Researcher: A methionine on one of the target's helices stands out at this site, its oily side chain lying against the binder. The target is 5-methyltetrahydrofolate--homocysteine methyltransferase from Eubacteriales, possibly just one domain of it.

Target: MEKEHIELKFIDKSETIRYMGYKDSIPDVAMTKIILEQEENVLKNIKPDYTYKVFDIEEDDGKIHLKGTNVYLQGESIKEHLKYCNKAVIMCATLSDKLDKLLRQAEVSNMLNALIIDALANAAIEQVCDKAEDIILKNFKDYKSTWRFGVGYGDFPLSQQGEILNILNAGKLIGVCMNESFILTPRKSVTCVIGLSDMDKDISTKKTCKNCQFLGRCKYREKNEVCYGE

Starting binder, 84 residues: MEELLDKLMGMSDEELEEFFDELAGDSEKLKELGEEIIQIIKIARNFEKNGGSPDDPRKIRRYRRAIIRALRKFILQLVALANQ

How do they meet?

Modeller: Every structure and outcome here is computed, and none rests on a binding measurement. The binder's third and fourth helices cover that methionine, Met111, along with the target's Leu112, Leu115, Met20 and Met31. Each trial makes substitutions in the template, the best design so far, and is compared with it.

Researcher: The first trial is Y63Q/R69W, in the fourth helix. Tyr63 rests on the target's Leu115, while Arg69 lies against Met111 and hydrogen-bonds to the backbone of Glu107. What happens?

Modeller: The pair is disfavored by the calculation, so the template stays. Gln63 still reaches Leu115, and Trp69 contacts Val108 and Met111, but the backbone bond is gone. Either that loss or the missing tyrosine ring could be responsible.

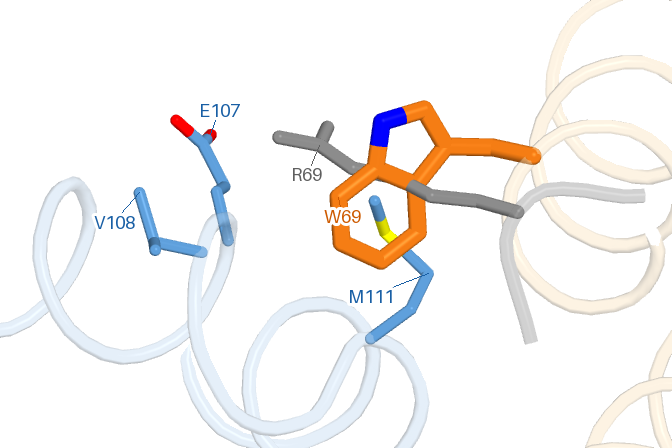
R69W beside the target's Glu107, Val108 and Met111, with the old side chain gray, the new one orange and target residues blue. The close-ups each come from a single predicted structure, whose polar contacts are dashed; a bond that most other predictions lack is treated as absent in the text.

Researcher: What about F47Y/R69E? Phe47, in the third helix, covers the target's Met20 and Gly21, and Arg69 again starts against Glu107 and Met111.

Modeller: That comes out far behind in the prediction. Tyr47 keeps only Gly21, and Glu69 finds no stable partner. The binder shifts, and its Asn46 loses both a bond to the Met20 backbone and contact with Gly21. Glutamate cannot donate arginine's hydrogen bonds, and the new hydroxyl may fit poorly, but their effects aren't separable.

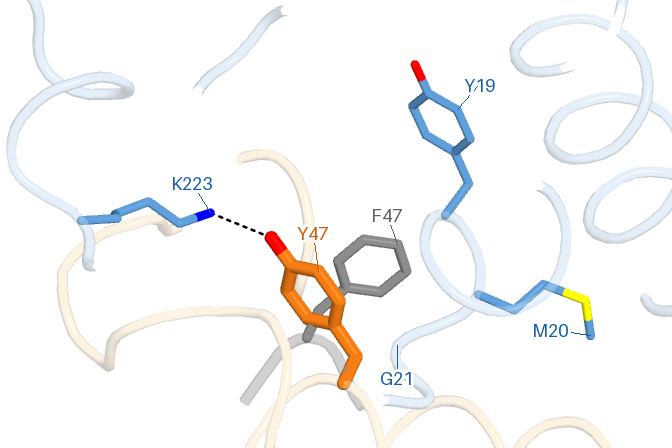
F47Y with the target's Tyr19, Met20, Gly21 and Lys223.

Researcher: Take E36Y/G52F. Glu36, in the third helix, touches the target's Asn110 and bonds to the Met111 backbone. Gly52, in the following loop, just grazes Tyr220.

Modeller: This design is far inferior by the score. Tyr36 keeps the backbone bond and meets Leu112, while Phe52 reaches Arg18 and Gly21. However, the binder moves, its Ile40 leaves Met111 and Leu115, and its Arg62 loses a salt bridge to Asp118. The added bulk seems to win edge contacts at the center's expense.

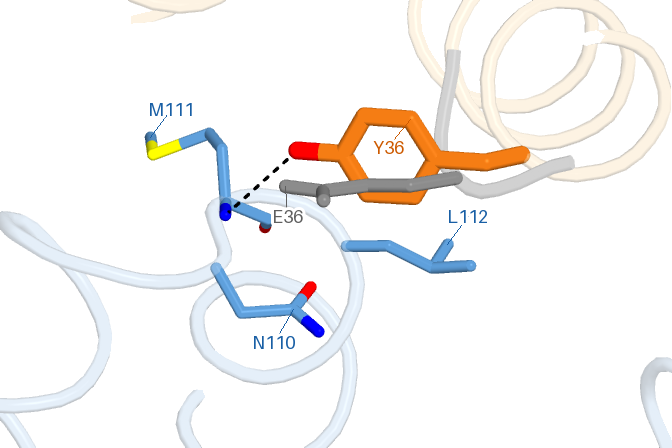
E36Y with the target's Asn110, Met111 and Leu112.

Researcher: And N46Q alone? Asn46, in the third helix, bonds to the target's Met20 backbone and sits against Gly21 and Tyr22.

Modeller: It is predicted to be harmful. Gln46 retains Tyr22 and bonds to Ser25, giving up Met20 and Gly21. The amide is the same, but an extra methylene probably carries it past the backbone that asparagine reaches.

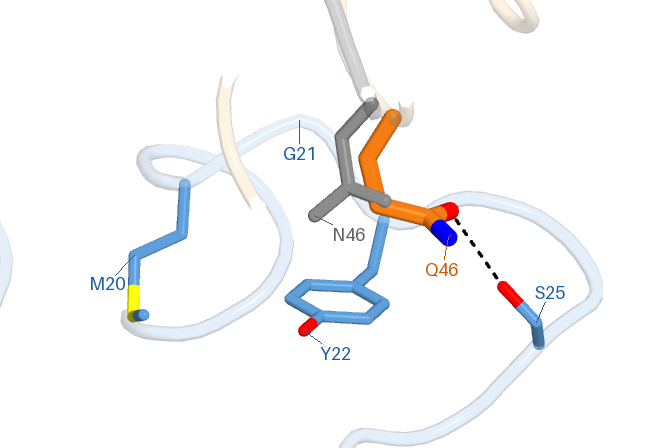
N46Q with the target's Met20, Gly21, Tyr22 and Ser25.

Researcher: One turn back, Ile43 nestles against the target's Met20 and Met31. How does I43T fare?

Modeller: The calculation disfavors it strongly, and the binder can no longer be placed with confidence. That leaves no reliable contacts to describe. Presumably a smaller side chain bearing a hydroxyl fills the oily space between the methionines poorly.

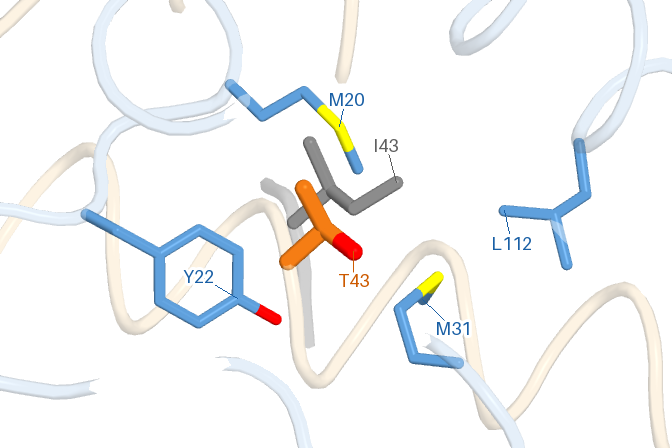
I43T with the target's Met20, Tyr22, Met31 and Leu112.

Researcher: P57L changes a proline early in the fourth helix that has no lasting contact with the target. What does that do?

Modeller: It is predicted to be beneficial, and the template now carries Leu57. The leucine stays clear of the target too, so contacts don't explain the gain. Replacing proline might let the helix settle differently, but that is conjecture.

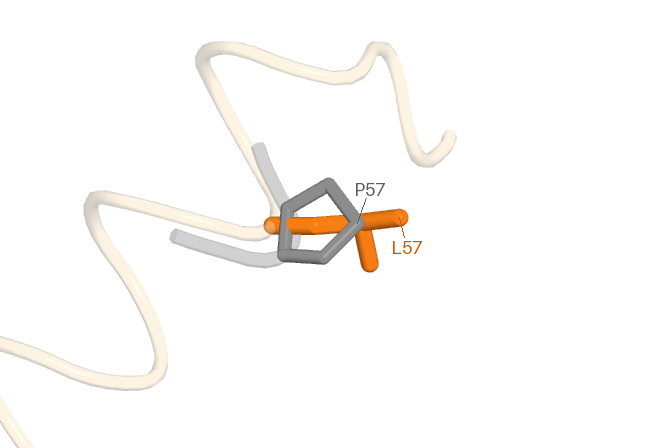
P57L, with the old binder laid onto the new pose and no target residue near enough to draw.

Researcher: In this template, the loop's Gly52 has no regular target partner. What of G52D?

Modeller: It comes out behind in the prediction and is set aside. Asp52 only brushes the target's Tyr220 and Lys223, and the binder's Asn50 gains a backbone hydrogen bond with Lys23. Neither accounts for the decline.

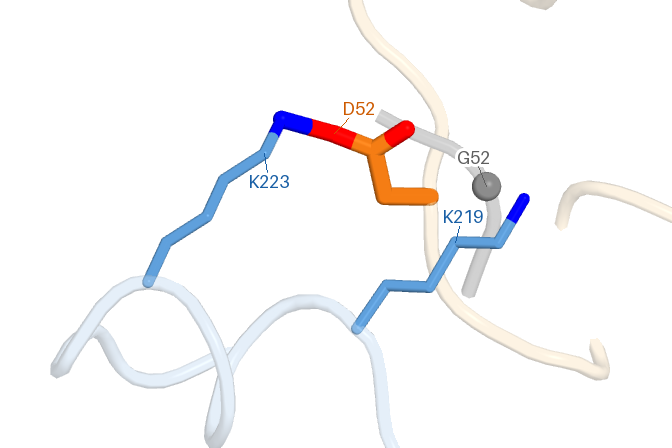
G52D near the target's Lys219 and Lys223, with the old binder laid onto the new pose.

Researcher: N46L puts a similarly sized hydrocarbon where Asn46 bonds to the Met20 backbone and touches Gly21 and Tyr22. The result?

Modeller: By the score, it is inferior. Leu46 holds only Tyr22, and the binder's Lys42 loses its salt bridge with the target's Asp28. Leucine's side chain cannot hydrogen-bond, which likely loosens the grip on this stretch of backbone.

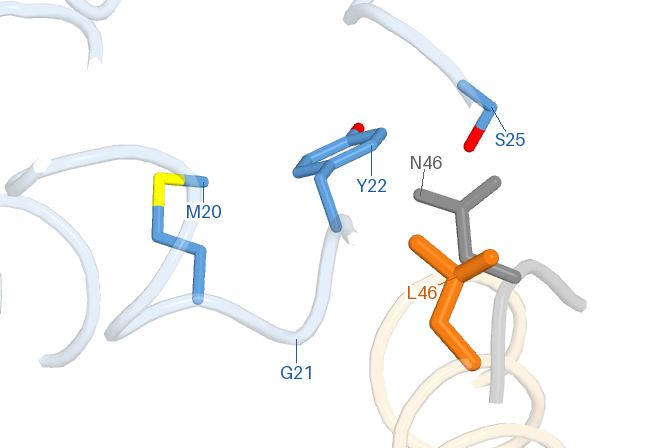
N46L with the target's Met20, Gly21, Tyr22 and Ser25.

Researcher: Consider Q39A/N46M. Gln39, in the third helix, lies on the target's Met31 and Leu112, and Asn46 has those same partners, Met20 through Tyr22.

Modeller: Together they are predicted to be very deleterious. Ala39 keeps just Leu112, Met46 just Tyr22, and the bridge to Asp28 breaks. New bonds from the binder's Gly52 and Tyr63 to the backbones of Lys219 and Met20, respectively, don't compensate. Uncovering Met31 may add to the cost of removing the asparagine.

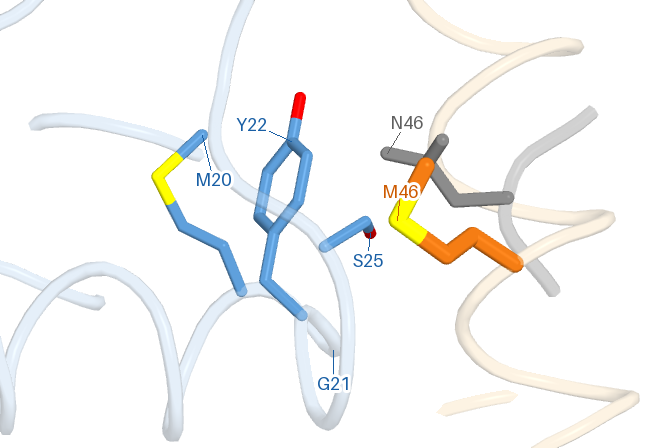
N46M with the target's Met20, Gly21, Tyr22 and Ser25.

Researcher: How about E22A/I43L/G52D? The binder's Glu22, in its second helix, and Gly52 make no persistent target contact. Ile43 sits on Met20 and Met31.

Modeller: This combination is favored by the calculation, and all three substitutions enter the template. Leu43 keeps both methionines and adds the target's Tyr22, while Ala22 and Asp52 remain unengaged. Leucine branches farther from the backbone than isoleucine, which may suit the hollow. Since G52D alone fell behind, Leu43 is a plausible contributor, though its effect isn't isolated.

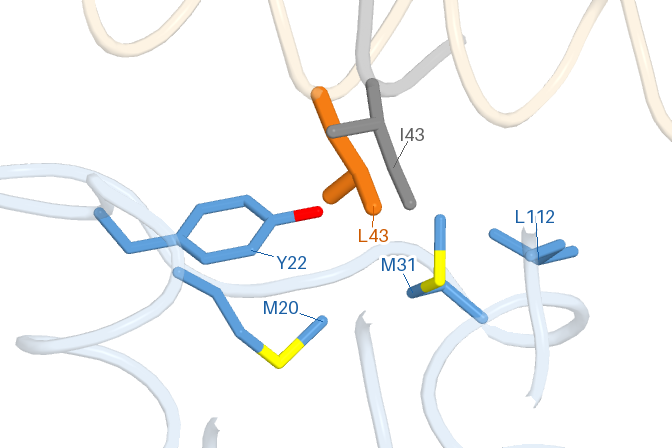
I43L with the target's Met20, Tyr22, Met31 and Leu112.

Researcher: Then there is E36Q/N46L/K73R. Glu36 meets Asn110 and the Met111 backbone, and Asn46 holds Met20 through Tyr22. Lys73, in the fourth helix, bonds to the backbones of the target's Val108 and Ser109.

Modeller: The set is predicted to be roughly neutral, so the template is unchanged. Gln36 keeps the old contacts, Leu46 touches Gly21 and Tyr22, and Arg73 bonds to the Glu107 and Val108 backbones while leaning on Val108. As the binder shifts, its Asp56 pairs with Lys23 and its Tyr63 bonds to the Met20 backbone. Meanwhile Phe47 leaves Met20, and Asn50 loses its bond to Gly21. Gains and losses may simply cancel.

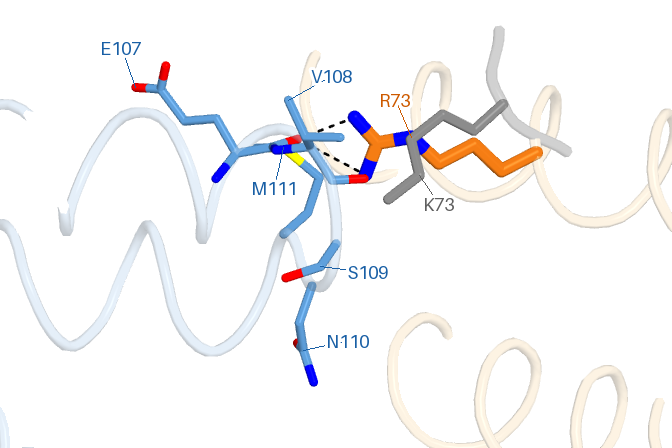
K73R with the target's Glu107, Val108, Ser109, Asn110 and Met111.

Researcher: What does E36Q/Q39F give? Glu36 again starts at Asn110 and the Met111 backbone, with Gln39 on Met31 and Leu112.

Modeller: It comes out ahead in the prediction and becomes the template. Gln36 drops the backbone bond and rests on Asn110 and Leu112. Phe39 spreads across the target's Ala30, Met31, Ile34 and Leu112. An aromatic ring should suit that nonpolar patch better than an amide, though Gln36 may share the credit.

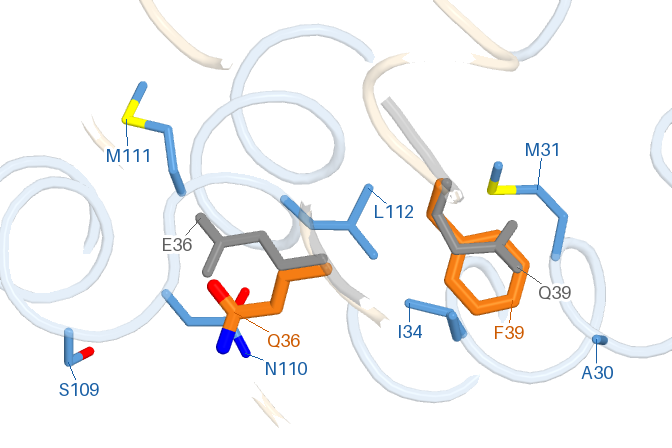
Q39F and E36Q with target residues including Ala30, Met31, Ile34, Asn110 and Leu112.

Researcher: Take F39E/N46L/K73R. Phe39 covers that patch, Asn46 holds Met20 through Tyr22, and Lys73 bonds to the Val108 and Ser109 backbones.

Modeller: The calculation disfavors this heavily. Glu39 retains only Leu112 and brings its negative charge near the target's Asp28. Leu46 touches Gly21 and Tyr22, and Arg73 bonds to and rests on Val108. The binder repositions, gaining a bond from Tyr63 to the Met20 backbone but pulling Pro54 off the target's Phe214. Repulsion and lost packing probably hurt, although the other substitutions could too.

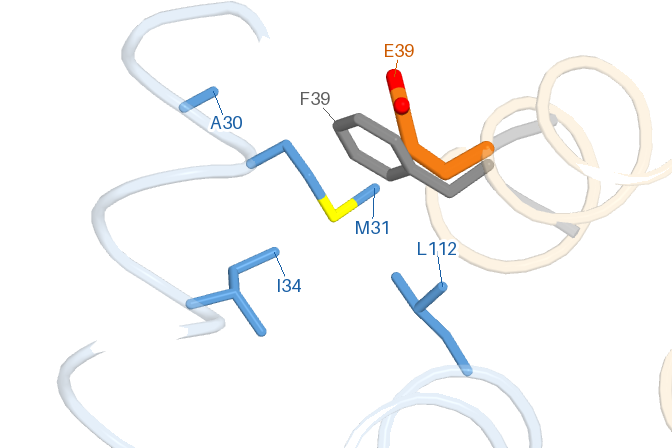
F39E with the target's Ala30, Met31, Ile34 and Leu112.

Researcher: And N46L by itself in this template, where Asn46 still bonds to Met20 and touches Gly21 and Tyr22?

Modeller: It is predicted to be very harmful. Leu46 preserves the Gly21 and Tyr22 contacts, so the missing hydrogen bond is the likeliest cause. The earlier neutral set containing Leu46 may have masked that cost through its other substitutions and shifted pose. This result also means Glu39 can't take all the blame in the previous trial.

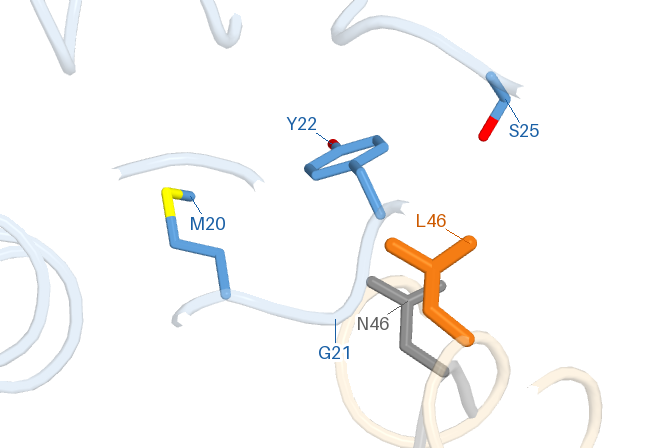
N46L with the target's Met20, Gly21, Tyr22 and Ser25.

Researcher: Leu43 sits among the target's Met20, Tyr22 and Met31. What does L43F do?

Modeller: The score rates it far inferior, and the template stands. Phe43 keeps the methionines and reaches Leu112 and Ile116, but leaves Tyr22. The binder's Asn46 and Asn50 lose their bonds to the Met20 and Gly21 backbones. The ring appears too bulky to let the helix sit close.

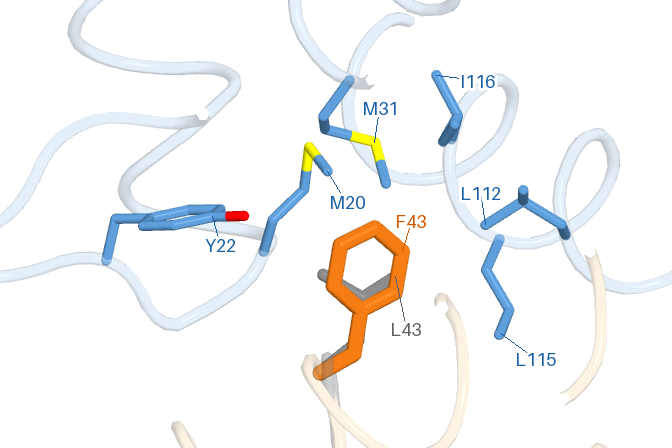
L43F with the target's Met20, Tyr22, Met31, Leu112, Leu115 and Ile116.

Researcher: Which design is best overall?

Modeller: The one carrying E22A/E36Q/Q39F/I43L/G52D/P57L. It comes out far ahead of the start in the prediction, with a confidently modelled interface.

Its sequence: MEELLDKLMGMSDEELEEFFDALAGDSEKLKELGEQIIFIIKLARNFEKNGDSPDDLRKIRRYRRAIIRALRKFILQLVALANQ

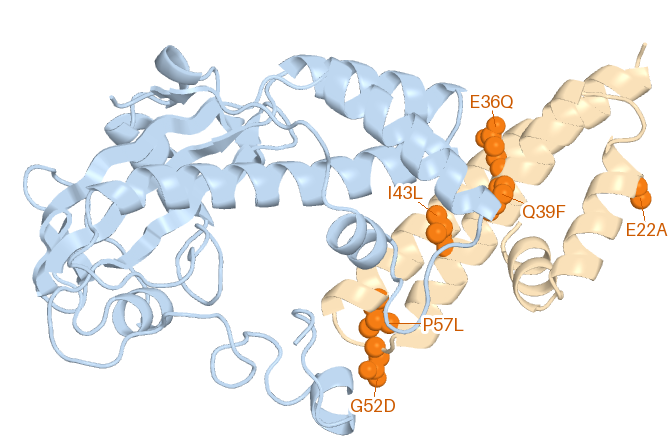
The final complex, with the target pale blue, the binder pale orange and side chains that differ from the start as orange spheres.

Researcher: So what does this target want from a binder?

Modeller: The predictions favor a nonpolar center bordered by hydrogen bonds to the target's backbone. On the binder, they favor phenylalanine at 39, over Ala30, Met31, Ile34 and Leu112, and a medium aliphatic side chain such as leucine at 43, between Met20 and Met31. Position 46 prefers asparagine, whose short amide reaches the Met20 backbone. Leucine at 57 helps without touching the target.

Other binder residues support the modelled interface, though none is tested alone. Ile40, Tyr63, Ala66 and Arg69 cover the Met111 and Leu115 surface, and Phe47 covers Met20. Asn50, Lys59 and Lys73 bond to the target's backbone, and Arg62 pairs with Asp118.

The predictions argue against threonine or phenylalanine at 43, and against a longer amide or a nonpolar side chain at 46. With less certainty, because these substitutions come in combinations, they also discourage alanine or an acid at 39, replacing Arg69 with tryptophan or glutamate, and bulky rings at 36 and 52 together.